Interviewer: The target is a helix-turn-helix transcriptional regulator from Eubacteriales, possibly just one domain of it.

Its sequence is: MFPHIRSLREDRDLTQQQLADYLHISQATYSRYENGEMNIPNLTLKRLALFYNVSIDYLLEEEEDKT

The starting binder is a nanobody: QVQLQESGGGLVAAGGSLRLSCAASGNIDSIIIMGWYRQAPGKERELVASIFIFGNINYADSVKGRFTISRDNAKNTVYLAMASLKPEDTAVYYCAASRGALTRRELYLASGYDYWGQGTQVTVSS

In silico complex, binder last:
């Protein structure tokens, strides 16, 4: 689960459909990427990093376990 | 590097119209969002309108229905059509551009923009 990918989008008031349109993929595919249900292709990660002006490492940071 | 050149400012009577232009040159392929901001004497710079590369548009409440932002990709130019102008619209208007998508706070605070124009004066007489 990659929480930064969701928060970057939500903090900018963008919909999943808008990101999907920008990436030239379906909204369903984007949703699976954002939710961690599919591996994100390297090219898609590069495009997201450029779109948000962040590092790929930041995009791939996972939520820490809170037990 | 990106250069922004505003034009179209001037003096206009209340109720009148103006169209501002912002021509972008240089490494413009990296620009994700452009916006128009204004600053009246003694006030903070404030959002007027913004437009994303894919066409999503935001307006300040004070200009909704009167101002229209648009983009001509062939000319790398963003426009601000201003109608029904009021004396309170008097300000220096600035064009801005960013290489990354900005948050709501960054849009509102005019922070996170990489490039700014020099500004054009709009004066609305009563």
């Amino acid at each position: 689960m990659f929480p930064h990918i969701r928060s970057l989008r939500e903090d900018r008031d963008l919909t999943q459909q808008q990101l999907a349109d920008y990436l030239h993929i379906s909204q369903a595919t984007y949703s699976r990427y954002e939710n961690g249900e599919m591996n994100i292709p390297n090219l898609t990660l590069k495009r997201l990093a450029l779109f948000y002006n962040v590092s790929i490492d930041y995009l791939l940071e996972e939520e820490e376990d809170k037990t | 590097q990106v250069q922004l050149q505003e034009s179209g400012g001037g003096l206009v009577a209340a109720g009148g119209s103006l169209r501002l232009s912002c021509a972008a040159s240089g490494n413009i392929d990296s620009i994700i969002i452009m916006g128009w901001y204004r600053q009246a004497p003694g006030k903070e710079r404030e959002l007027v309108a913004s437009i994303f590369i894919f066409g999503n548009i935001n307006y300040a409440d004070s200009v909704k229905g009167r101002f229209t932002i648009s983009r001509d990709n062939a000319k790398n130019t963003v426009y601000l059509a201003m109608a029904s102008l009021k004396p309170e619209d008097t300000a220096v208007y600035y064009c801005a551009a960013s290489r990354g998508a900005l948050t709501r706070r960054e849009l509102y605070l005019a922070s996170g923009y990489d490039y700014w124009g020099q500004g054009t004066q709009v004066t609305v007489s009563s």

Where does it sit?

Designer: On a site formed by the target's helical residues D11, R12, Q18, Y22, L50, F51 and Y52 and loop residues D13, L14 and N53. Numbering is sequential along each chain, with no antibody scheme. All structures and outcomes here are computed predictions, so real binding may differ.

Interviewer: The first step is E106L in the binder's CDR3 loop, where the glutamate grazes target R12. Is it expected to enhance or reduce affinity?

Designer: It is expected to reduce it, so the starting design remains the current lead. The variant has no reliable pose, but losing a negative charge near that arginine may cost some attraction.

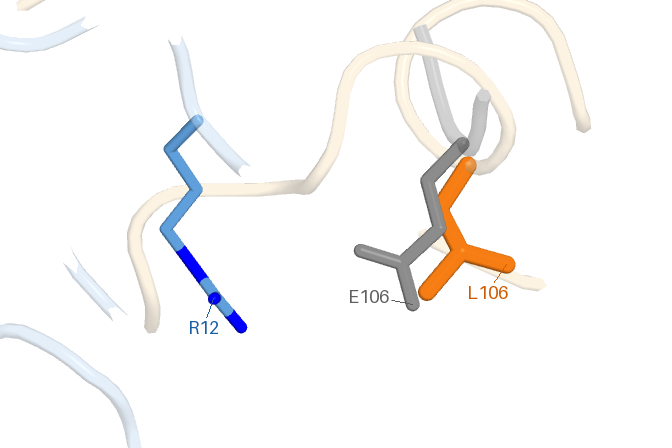
E106L beside target R12, with the old side chain gray, the new one orange and target residues blue. Each close-up shows one of several predicted models, with close polar atoms joined by dashes; a bond that most other predictions lack is treated as absent in the text.

Interviewer: Next come F54L, R99K and L102F. In CDR2, F54 rests against target L14, Q18, Y22 and F51. In CDR3, R99 skims target L50 and F51, and L102 skims R12. Should this variant bind worse than the current lead?

Designer: Yes, it is predicted to bind far worse, with no dependable placement. Leucine may fill the aromatic ring's broad niche poorly, though any of the replacements could contribute.

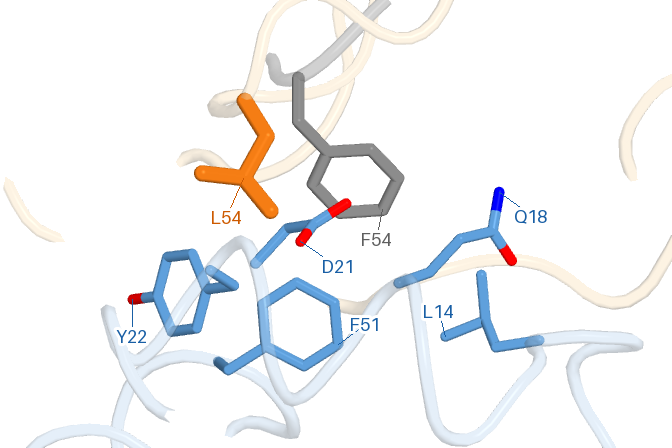
F54L with target L14, Q18, D21, Y22 and F51.

Interviewer: Could F52Y with L102Y weaken the interaction? The binder's F52, in CDR2, lies against target L14 and F51, while L102 just reaches target R12.

Designer: Yes, weakening is predicted. The pose is uncertain, so contacts cannot tell us whether the added hydroxyl at 52 or the larger ring at 102 is responsible.

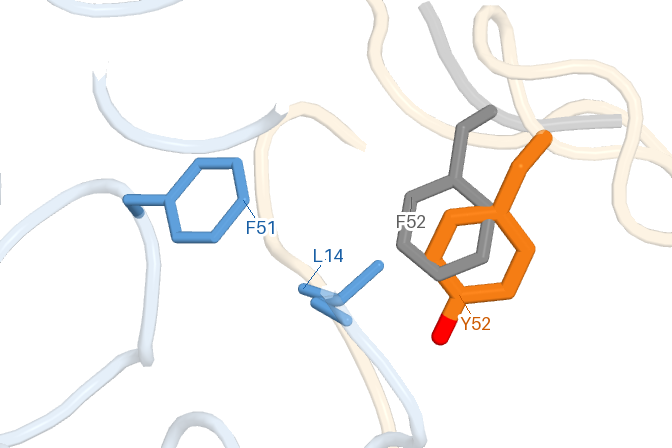
F52Y with target L14 and F51.

Interviewer: Take A101V and T103S in CDR3. A101 hydrogen-bonds through its backbone to target R12 and the F51 backbone, and also nestles against F51. T103 leans on target D11 and R12. Weaker or stronger?

Designer: Much weaker in the prediction, without a convincing pose. Branched valine may crowd those backbone bonds, while serine gives up a methyl group that could help packing.

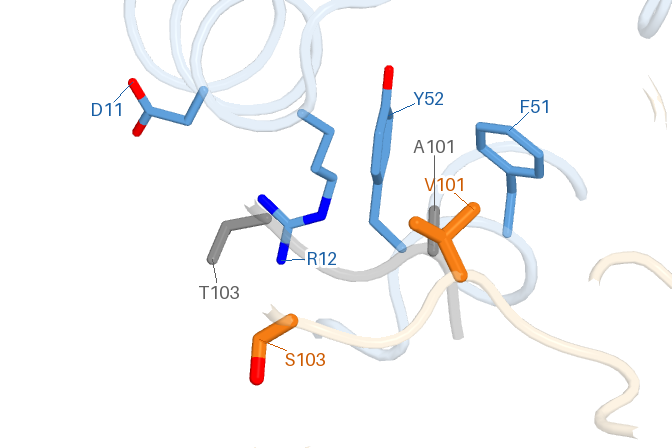
A101V and T103S with target D11, R12, F51 and Y52.

Interviewer: Now A101D alone, replacing that alanine held against target R12 and F51. Does it bind more tightly than the current lead?

Designer: No, modelled binding is far weaker, and no trustworthy pose emerges. This isolates position 101. I infer that its backbone approaches the target too closely to accommodate a larger, charged side chain beside target F51.

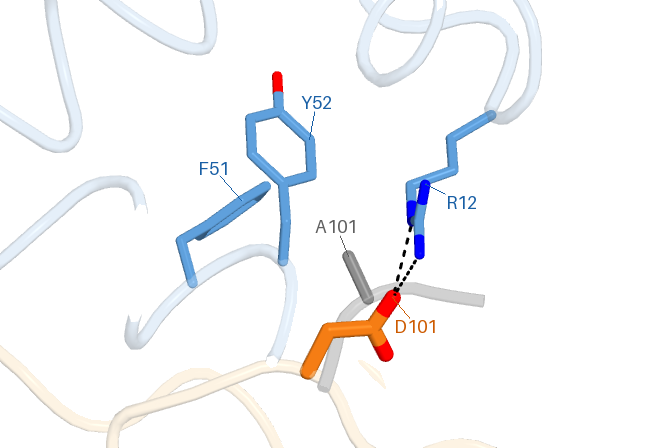
A101D with target R12, F51 and Y52.

Interviewer: What about F54D, T103Y and R104N? F54 covers the patch around target L14 and Y22, and T103 meets target D11 and R12. R104 has a backbone-to-backbone hydrogen bond with target D11 and a salt bridge to D13. Affinity-enhancing or affinity-reducing?

Designer: Expected to be strongly reducing, with the placement unresolved. Charging a hydrophobic contact, enlarging a packed residue and removing a salt bridge could each hurt.

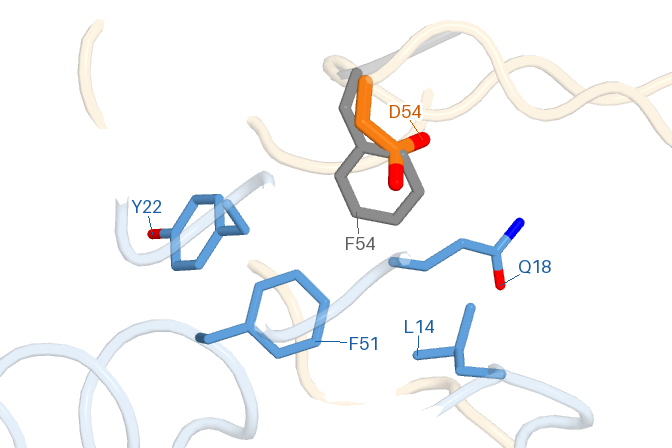
F54D, laid onto the earlier design's pose, with target L14, Q18, Y22 and F51.

Interviewer: G100M replaces a CDR3 glycine that brushes target F51, Y52 and N53. For deciding what to keep, should it bind worse than the current lead?

Designer: No, it is predicted to bind about the same, and it is not carried forward. Methionine settles against target N53, and binder N56 gains a hydrogen bond to the target's D13 backbone. There seems to be room here, but added contact need not improve binding.

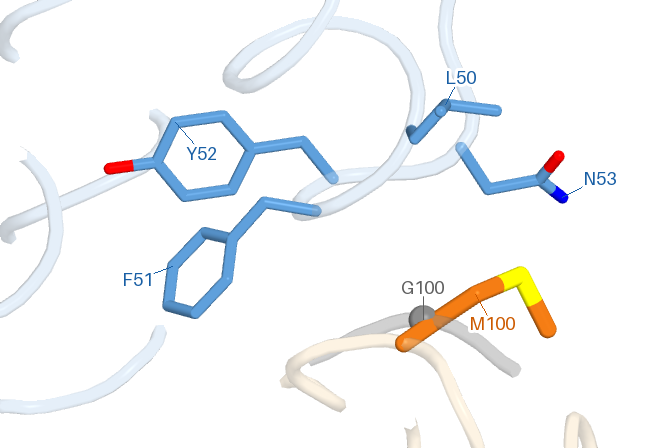
G100M with target L50, F51, Y52 and N53.

Interviewer: Could L102T with R104Y weaken things? L102 lightly touches target R12, and R104 engages target D11 and D13.

Designer: Yes, a large loss is predicted, and the pose is unreliable. Tyrosine cannot reproduce arginine's salt bridge to D13, which is a plausible cause, although L102T may share the blame.

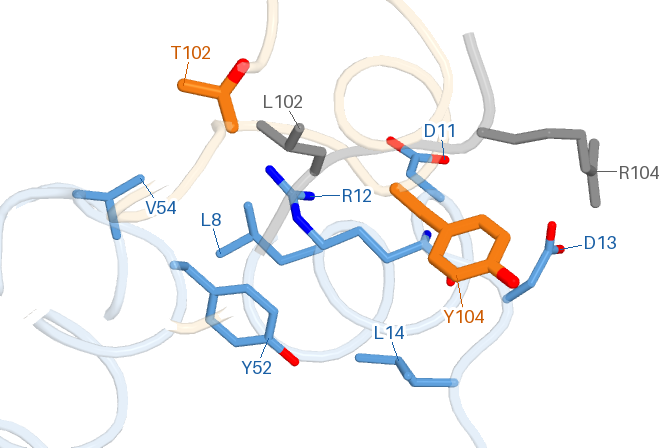
R104Y and L102T, laid onto the earlier design's pose, with target residues including D11, R12 and D13.

Interviewer: Consider I32F and N56S. I32, in CDR1, sits against target F51, and N56, in CDR2, hydrogen-bonds to target Q18. Is the binder weaker or stronger with these?

Designer: Far weaker, as computed, with no settled pose. Phenylalanine might be too bulky beside F51, or serine too short to reach Q18. This step cannot separate the two.

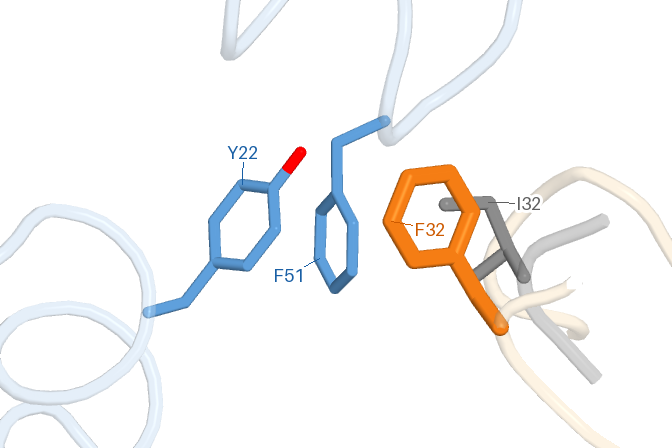
I32F with target Y22 and F51.

Interviewer: N56T and A101F change the partner of target Q18 and the alanine against target R12 and F51. Does this variant bind more tightly than the current lead?

Designer: No, predicted binding is weaker, and its contacts are uncertain. Crowding at 101 is again possible. Still, the loss is smaller than in the variants with valine or aspartate there, so size alone does not explain the results.

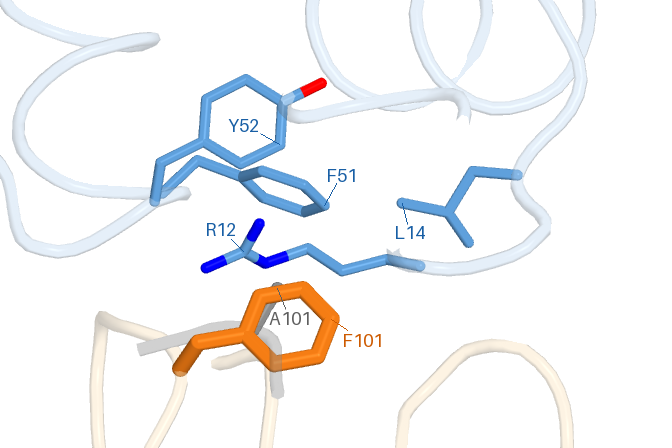
A101F with target R12, L14, F51 and Y52.

Interviewer: Here N56T comes with L102A and E106R. N56 bonds to target Q18, while L102 and E106 both graze target R12. Is the set expected to enhance or reduce affinity?

Designer: It is expected to reduce it sharply, leaving no credible pose. Arginine at 106 could repel R12, though the shorter side chains at 56 and 102 may also matter.

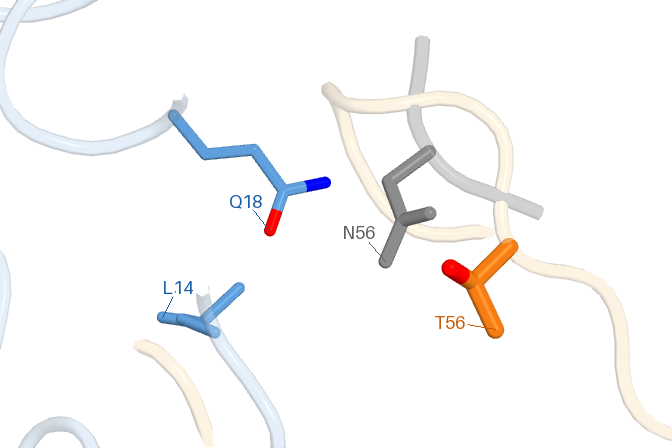
N56T with target L14 and Q18.

Interviewer: G100N changes the glycine that skims target F51, Y52 and N53. Should this one bind worse than the current lead?

Designer: No, it is predicted to bind better, and it becomes the current lead. Asparagine hydrogen-bonds to the target's L50 backbone and rests against N53. Methionine also reaches N53 without a benefit, so the new hydrogen bond is the likelier explanation.

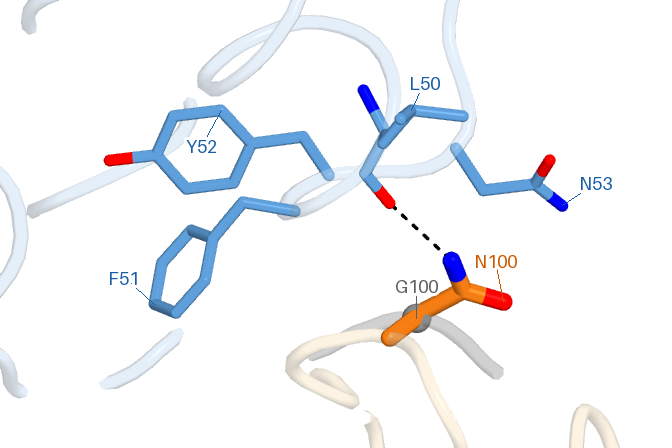
G100N with target L50, F51, Y52 and N53.

Interviewer: With N100 in place, could I53V, N56S and L102D weaken the interaction? I53, in CDR2, lies against target Y22, N56 bonds to target Q18, and L102 brushes target R12.

Designer: Yes, the prediction is much weaker binding, with no clear placement. Trimming both CDR2 side chains may loosen their fit. Aspartate near R12 sounds attractive, but any such attraction does not rescue this combination.

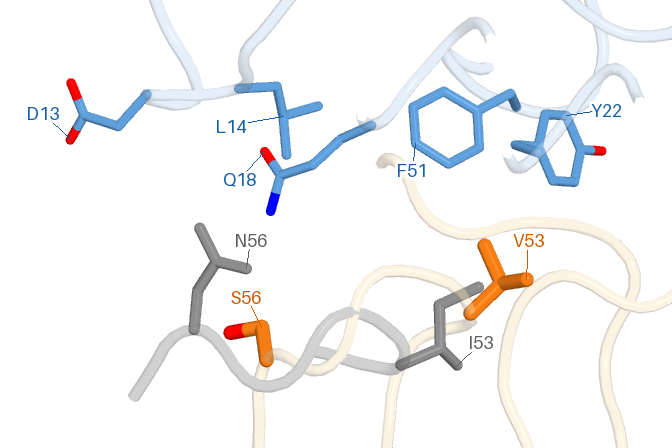
N56S and I53V with target D13, L14, Q18, Y22 and F51.

Interviewer: R99L and Y108R are both in CDR3. R99 only just reaches target L50, and Y108 has no lasting target contact. Weaker or stronger?

Designer: Stronger, by prediction, so both join the current lead. L99 still only grazes L50, and R108 makes no consistent contact. The contacts do not explain the gain, and neither replacement can be credited alone.

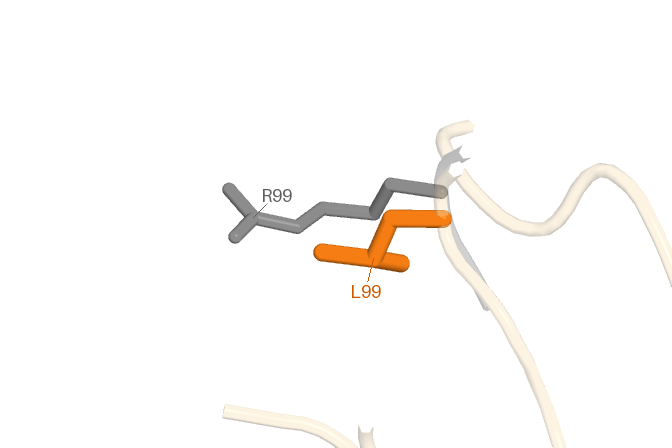
R99L, with no target residue close enough to be drawn.

Interviewer: Next are N100P and A101Y. N100 engages the target's L50 backbone and N53, and A101 holds target R12 and F51. Is binding tighter than with the current lead?

Designer: No, it is computed to be far weaker, without a reliable pose. Proline cannot make asparagine's side-chain hydrogen bond and restricts the backbone, while tyrosine may overcrowd position 101. Either could displace this stretch of CDR3.

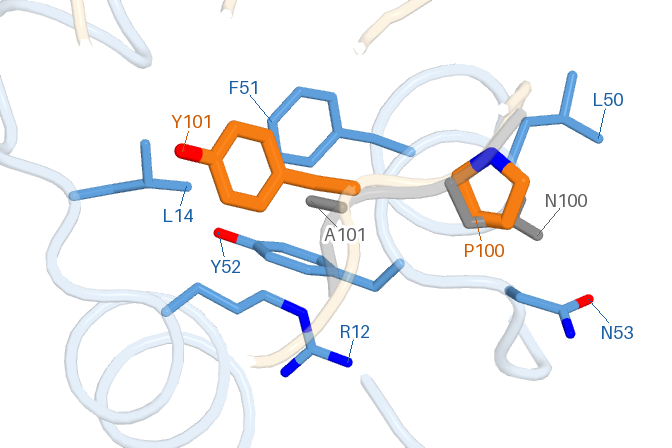
A101Y and N100P with target R12, L14, L50, F51, Y52 and N53.

Interviewer: Then there are F52D, A110P and G112R. In the current lead, F52 rests on target L14, while A110 and G112 in CDR3 have no stable target contact. Enhancing or reducing?

Designer: Expected to enhance affinity, and all three are carried forward. D52 only brushes target L14, and R112 brushes target N53. Binder A101 now presses against target R12, and E106 forms a salt bridge with it. Meanwhile, binder R104 loses its hydrogen bonds to the target's E10 and D11 backbones and its packing against D13, but keeps the salt bridge. CDR3 may be settling more favorably around R12, though no single replacement is shown to cause that.

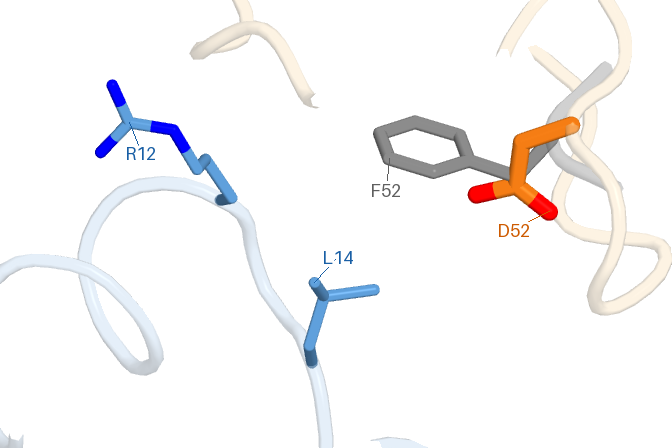
F52D with target R12 and L14.

Interviewer: Should M34T, S98A and R112Q make binding worse than the current lead's? M34 in CDR1 and S98 in CDR3 make no persistent target contact, and R112 grazes target N53.

Designer: No, predicted binding is about the same, and the set is not kept. None of the new residues steadily touches the target, which suggests that the light contact from R112 contributes little.

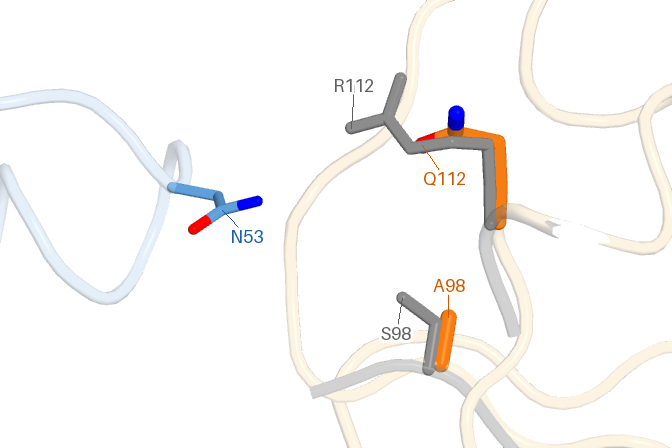
R112Q and S98A with target N53.

Interviewer: Could F54I, T103D and E106D weaken the interaction? F54 sits against target L14, Q18, Y22 and F51, T103 meets target D11 and R12, and E106 pairs with that arginine.

Designer: Yes, severe weakening is expected, with the pose left uncertain. Isoleucine lacks the ring's broad surface, aspartate at 103 may repel target D11, and the shorter acid at 106 may reach R12 poorly. Their effects cannot be separated.

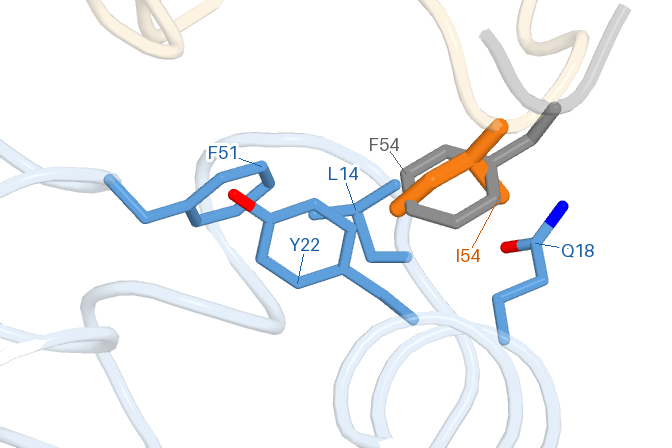
F54I with target L14, Q18, Y22 and F51.

Interviewer: Which design comes out best overall?

Designer: The one carrying F52D, R99L, G100N, Y108R, A110P and G112R. It is predicted to bind far better than the starting design, and its modelled interface is confident.

Its sequence is: QVQLQESGGGLVAAGGSLRLSCAASGNIDSIIIMGWYRQAPGKERELVASIDIFGNINYADSVKGRFTISRDNAKNTVYLAMASLKPEDTAVYYCAASLNALTRRELRLPSRYDYWGQGTQVTVSS

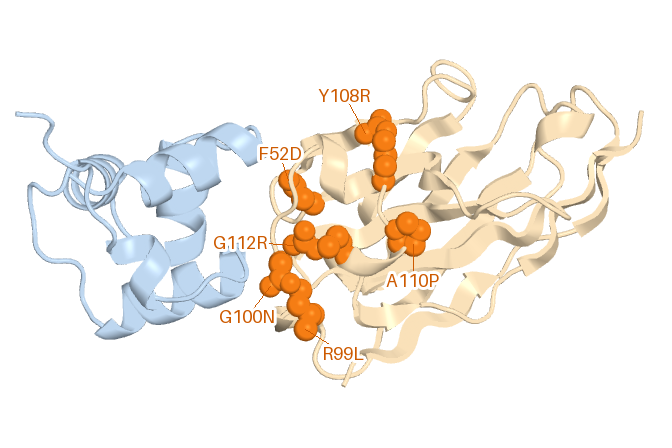
The whole final complex, with the target pale blue, the binder pale orange and side chains that differ from the start as orange spheres.

Interviewer: So what does this target want from a binder?

Designer: The predictions favor a hydrophobic cover for the target's L14, Y22 and F51, supplied by an aromatic F54 with I32 and I53 alongside. Binder position 52 need not be aromatic, at least when the replacements at 110 and 112 accompany it.

In CDR3, they favor asparagine at 100 to hydrogen-bond to the target's L50 backbone, and a small alanine at 101 whose backbone can reach target R12 and F51. Single replacements support both choices. T103 fits against target D11 and R12, flanked by complementary charges: positive R104 for target D13 and negative E106 for target R12.

They disfavor aspartate at 101 and leucine at 106. Bulky residues at 101, loss of the F54 ring or R104 charge, and changes to N56, L102 or T103 also look best avoided, although that evidence comes only from combined replacements.